Side-chain swaps in a nanobody against a ToxN/AbiQ family toxin

How does a binder grip a surface where charged side chains, exposed backbone and hydrophobic groups lie side by side? Burying the hydrophobic groups is favorable, but each polar group stripped of water needs a new partner. This is the problem posed by a patch of helices and loops on the target, a ToxN/AbiQ family toxin from a type III toxin-antitoxin system of Bacillota. All structures and changes in binding here are computed, not measured.

Target sequence: MTGLNFYVITDEYVKYLHNFDNTVVENKDPINRYFDRKYIGVVFELNEFKYFAPLSSFKNKHRKMKEAIDFIKIGTMAVINLNNMIPVPEGEITYCNIEKQDDMRYRQLLRNEYDICKHKENHIIKNAKSLYNKVTNYNSFIAERCCDFKLLEDKCREWSK

Starting nanobody sequence: EVQLVESGGGLVQPGGSLTLSCAASGFTFSLYKMAWYRQAPGKKRELVAGINYKGSTRYMDSVKGRFTISRDNAKNSVYLQMNSLRAEDTAVYYCAAFYPTPDGYKSYWGQGTLVTVSS

Predicted structure:
């Protein structure tokens, strides 16, 4: 199955969405970061909207957290925050070619993360769809920690024209 | 110390109106999502209306067109204008604030204000 890959999203678009919904994860200032934030996608697609979810480094606090519909562990290397998934137009994404990463340790980390993501691929996609429905149809407190998907779709459409 | 203090509840006849207010302190109000939840005896607490930090609103289906949520960042306050009240709107109404954090969110809740819609 070839559905999920890693991507980078432009700083301009992420900042644009964050301006409307501070649940959208911000990118660090380019001058103060070594590696761009990676997103996994396409985790969910409806109408013209394709969704991408941020990956974050695994931290000690995550050891005690249980997986949930919106929170998926990638071994002890990363977590996927589906609650922060966002719709992104094609012009604002760049495929992350793992094998073209210059830093060898980072390249190996991405390989290991990718392997686990592919193993969990159906689980990730199923959870993204279920989460979208819970948030947009309202009937769960989980919406309070999630991006406002309908608002962001409107803003995505405004950005794309 | 965080406080959310609701006011404006009371007894009202069907078809009547009430305005609920929630005064907030102890946090940066302008950065938080604000919401009104309600809970009737023996029922689950449910979202009534929400407003994000930029003013975008959402409503449960049964209150759309009758209730209006608004916020005033200068007064650190959120409001719920309730019109065309019905018996099924009888509940304790709670003000809540939410702020996203890595892998979760902070939440704060008020103690609630009772709204009774009765003939």

Residues are numbered sequentially along each chain, without an antibody numbering scheme. Every swap is in the binder, and each design is compared with the baseline, the best design so far.

The first design is P100->T, predicted to be a far better binder. In CDR3, proline rests against target N22 and T23. Threonine keeps the T23 contact and hydrogen bonds to the backbone of target R145. Elsewhere, binder K33 gains a bond to the backbone of target C146, binder Y105 meets target E144, and binder D103 trades target H62 and N81 for the backbone of K61. Removing proline's rigid ring may let the loop settle more comfortably. This design becomes the baseline.

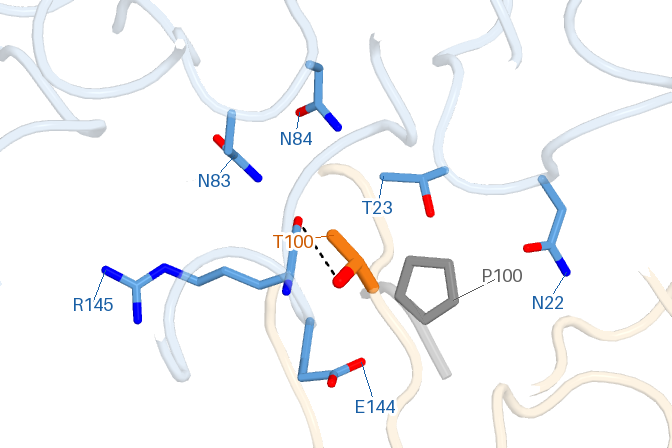
P100->T, with the old side chain in gray, the new one in orange, and target residues including N22, T23 and R145 in blue. Throughout, dashed lines are the polar contacts of just the one model drawn; a bond that most other predictions lack is treated as absent in the text.

With K54->L, the binder's predicted hold on the target loosens sharply. This CDR2 lysine lies against target N19 in the baseline. The leucine variant cannot be placed reliably, so contacts do not explain the loss, though this polar spot may suit a charged, flexible side chain better. Lysine stays.

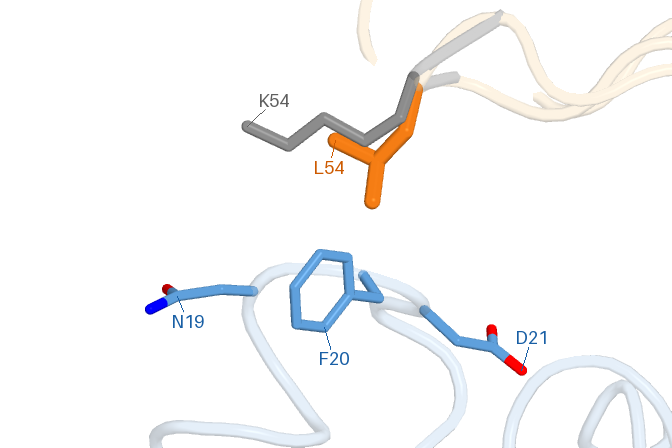
K54->L laid onto the earlier design's pose, beside target N19, F20 and D21.

The S56->Y variant is predicted to associate with the target more readily than the baseline does. Serine in CDR2 only grazes target L151, whereas tyrosine lies against target F20, L151 and K155. Its ring plausibly covers hydrophobic surface that serine cannot reach. Meanwhile, binder K33 exchanges its bond to target C146 for a salt bridge with target E144, and binder Y53 leaves target F20. Y56 is carried forward.

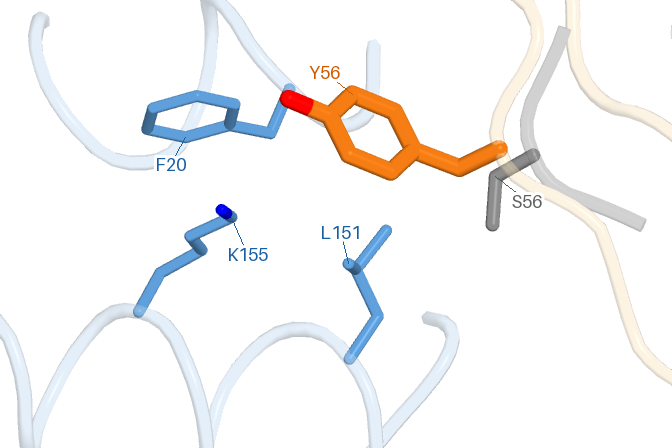
S56->Y with target F20, L151 and K155.

If K33->P is made, binding is expected to be severely compromised. This CDR1 lysine presses against target E144, pairs with its charge and hydrogen bonds to its backbone. The variant has no trustworthy bound arrangement. Proline offers neither a charge nor a hydrogen bond donor and may also distort the binder's backbone, any of which could account for the loss. The swap is dropped.

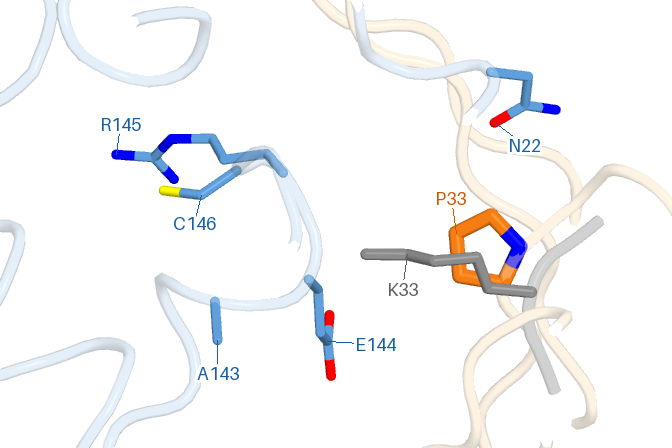
K33->P near target N22, E144 and C146.

In the presence of Y53->H, modelled binding appears enhanced. Both rings sit against target D21 and N22 from CDR2, but histidine lacks tyrosine's hydrogen bonds to the backbone of target H18 and N22. The contacts alone do not explain the gain; perhaps the smaller ring fits this polar loop more easily. H53 joins the baseline.

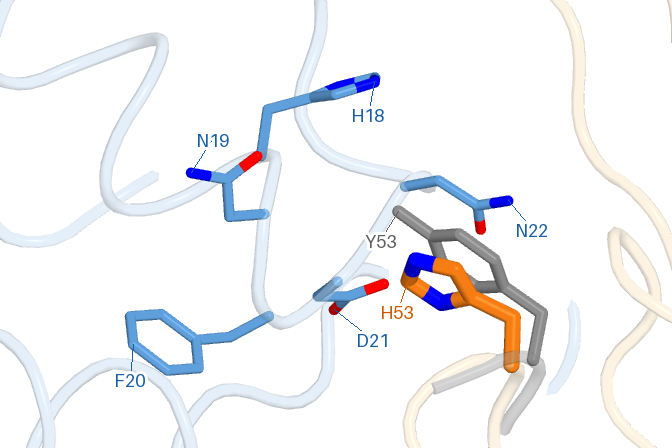
Y53->H alongside target H18 through N22.

K106->I seems to leave predicted affinity intact. Neither lysine nor isoleucine makes lasting contact with the target from this CDR3 position, which is probably why losing the charge matters so little. The baseline keeps lysine.

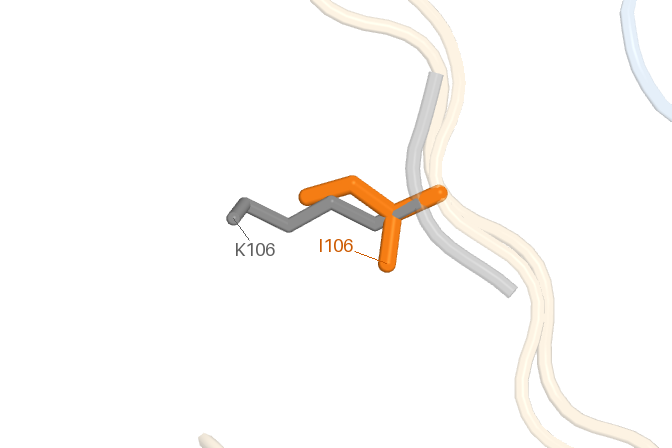
K106->I, with no target residue close enough to be drawn.

Next is T100->N, computed to be a roughly neutral change. In the current baseline, threonine simply rests on target T23. Asparagine instead bonds to the backbone of target R145, while binder K54 loses contact with target F20 and binder D103 loses its salt bridge to target K61. That both small polar residues serve suggests the earlier gain owed much to removing proline. Threonine stays.

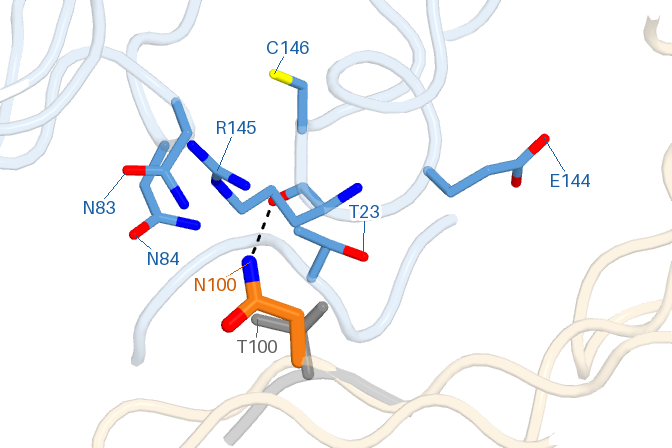
T100->N among target T23, N83, N84 and R145.

With A35->Y, the modelled grip loosens. Alanine in CDR1 has no steady partner, while tyrosine reaches target E144. Binder K33 and Y37 both stop packing against that glutamate, and K33 gives up its salt bridge, bonding to target T23 and the C146 backbone. Binder H53 also gains a bond to the backbone of target N19. Despite these additions, the bulky ring seems to crowd a well-fitted arrangement around E144. Alanine is retained.

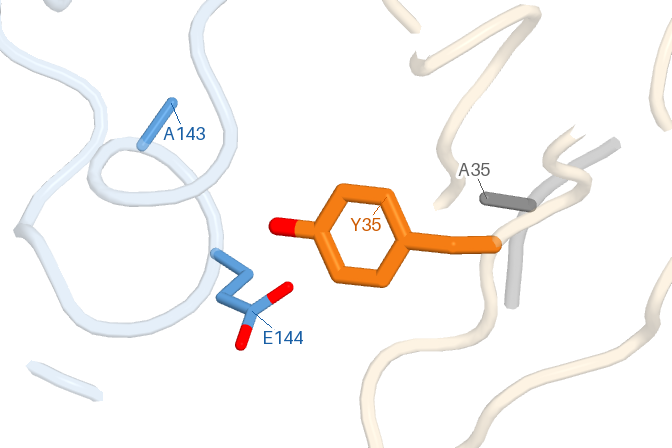
A35->Y beside target A143 and E144.

The Y99->S variant is predicted to associate about as readily as the baseline. This CDR3 tyrosine just brushes target N22, and serine makes no steady contact, so the ring probably contributes little. The salt bridge from binder K33 to target E144 also disappears at no clear cost, suggesting that its loss alone does not explain the result at binder position 35. The baseline stands.

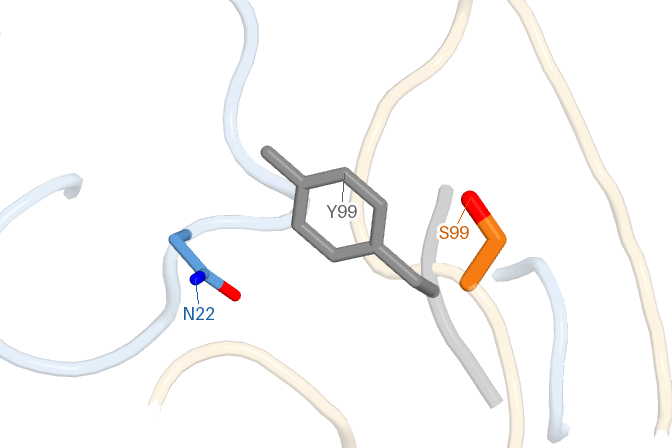
Y99->S with target N22.

If Y105->W is made, binding is expected to be largely untouched. Tyrosine in CDR3 leans on target R145, and tryptophan keeps that contact while extending to target F141. Binder K33 again loses its salt bridge. Either flat ring can lie against an arginine, and the added surface apparently brings no net benefit. Tyrosine remains.

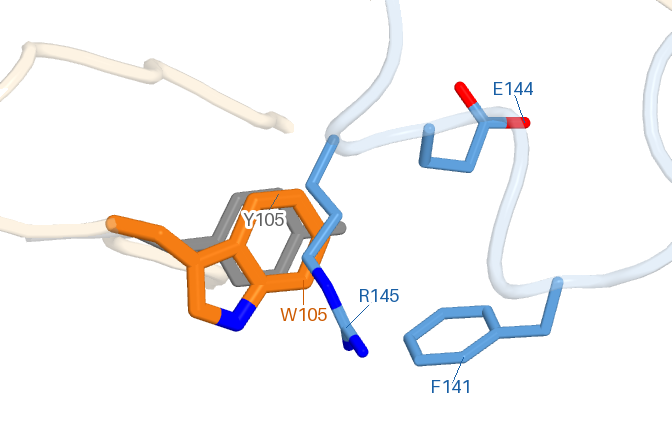
Y105->W near target F141, E144 and R145.

In the presence of L31->S, computed binding appears unaffected. This CDR1 residue hydrogen bonds to target N22 through its own backbone, which serine does just as leucine does. The binder K33 salt bridge lapses here too, and the swap is not kept.

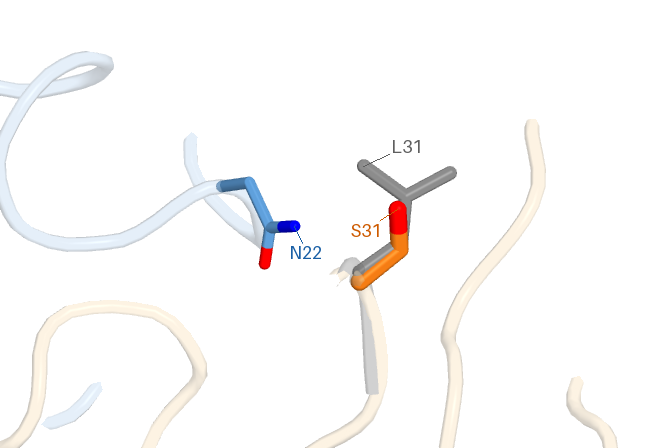
L31->S next to target N22.

D103->S seems to leave predicted affinity about where it is. Aspartate in CDR3 forms salt bridges with target K59 and K61. Serine loses them but preserves a backbone hydrogen bond to K61. Surface ion pairs often gain little over being surrounded by water, which may be the case here. The baseline keeps aspartate.

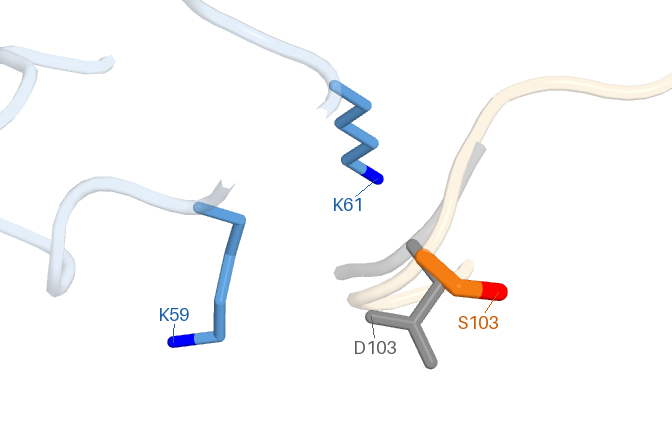
D103->S with target K59 and K61.

Then comes Y56->D, predicted to be a far worse binder. Tyrosine spans target F20, L151 and K155, and in this baseline also hydrogen bonds to K155. Aspartate touches only L151 and forms no salt bridge with the lysine. It probably both uncovers hydrophobic surface and places an unpaired charge against it. Tyrosine stays.

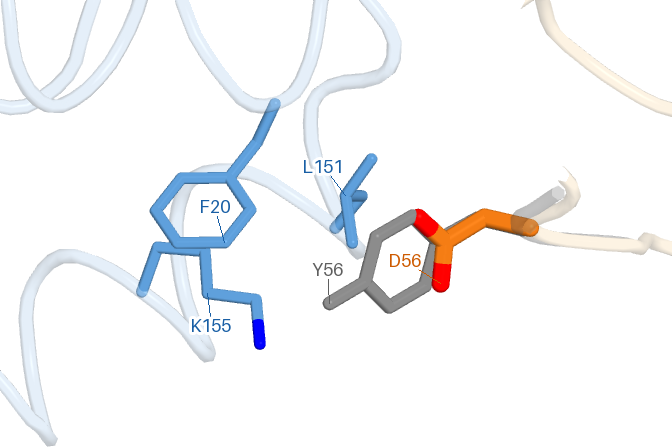
Y56->D beside target F20, L151 and K155.

With N52->M, the predicted hold weakens. Asparagine in CDR2 hydrogen bonds to the backbone of target F20. Methionine replaces this with simple contact against target D21, and binder K54 comes away from F20. The short amide likely satisfies the target backbone in a way that a longer nonpolar chain cannot. The swap is set aside.

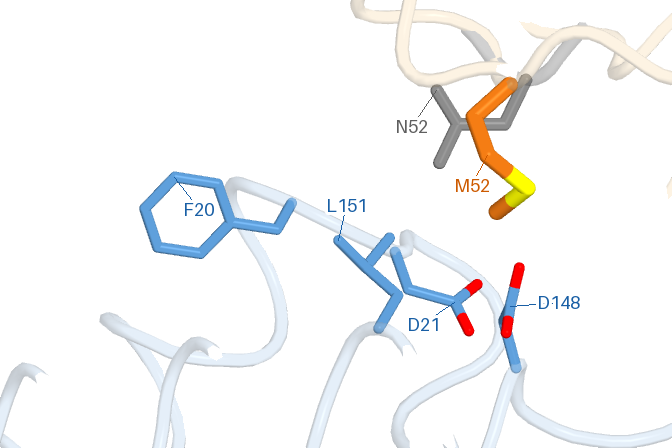
N52->M among target F20, D21, D148 and L151.

The H53->Q variant is expected to associate about as readily as the baseline. Histidine contacts target D21 and N22, and glutamine only N22. Binder L31 and Y56 lose their hydrogen bonds to target N22 and K155, respectively, and binder T100 leaves target T23. The contacts do not show why this costs so little, but a ring seems unnecessary here. Histidine is retained.

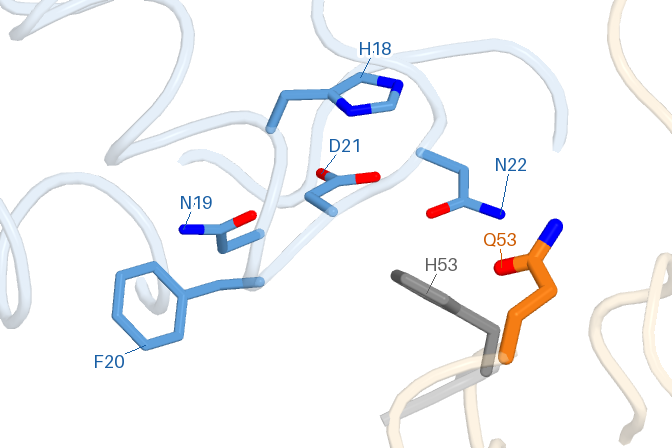
H53->Q alongside target H18 through N22.

If L31->A is made, modelled binding is essentially unchanged. Alanine preserves leucine's backbone hydrogen bond to target N22, as serine does, which supports the view that this side chain matters little. Leucine remains.

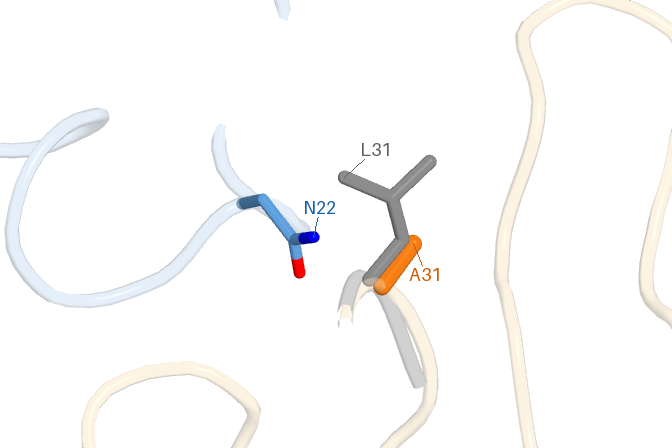
L31->A next to target N22.

In the presence of Y56->S, predicted binding appears diminished. Returning to serine gives up target F20 and K155 and leaves only a glancing touch on target L151. The penalty is smaller than with aspartate, consistent with one cost for losing the ring and another for adding a charge. The baseline keeps tyrosine.

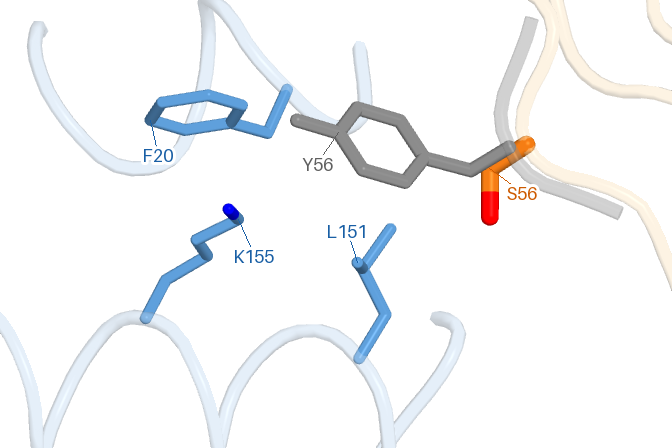
Y56->S with target F20, L151 and K155.

The best design overall is P100->T/S56->Y/Y53->H. It is predicted to bind far better than the start, and its interface is modelled with confidence.

Final sequence: EVQLVESGGGLVQPGGSLTLSCAASGFTFSLYKMAWYRQAPGKKRELVAGINHKGYTRYMDSVKGRFTISRDNAKNSVYLQMNSLRAEDTAVYYCAAFYTTPDGYKSYWGQGTLVTVSS

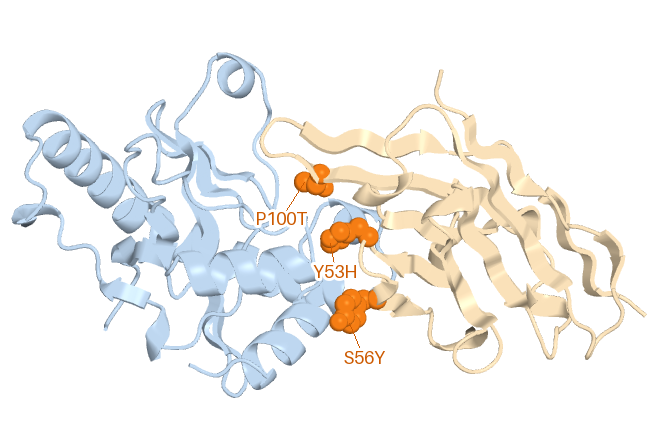
The final complex, with the target in pale blue, the binder in pale orange, and side chains that differ from the start as orange spheres.

The predictions favor a binder that surrounds target E144 without crowding it, with lysine at binder position 33 and a small residue at 35. Binder Y37, R58 and F98 also meet that glutamate, and binder Y37 and W109 cover target F141, although no swap tests these residues. Along CDR2, the predictions favor a hydrogen-bonding asparagine at 52, a medium-sized polar residue such as histidine or glutamine at 53, lysine at 54, and tyrosine at 56 to span target F20, L151 and K155. In CDR3, they favor threonine or asparagine at 100 and accept either tyrosine or tryptophan at 105.

Binder positions 31, 99, 103 and 106 tolerate the swaps tried. The choices to avoid, as far as predicted binding goes, are proline at 33 or 100, a bulky ring at 35, a nonpolar replacement at 52 or 54, and a small or, above all, acidic side chain at 56.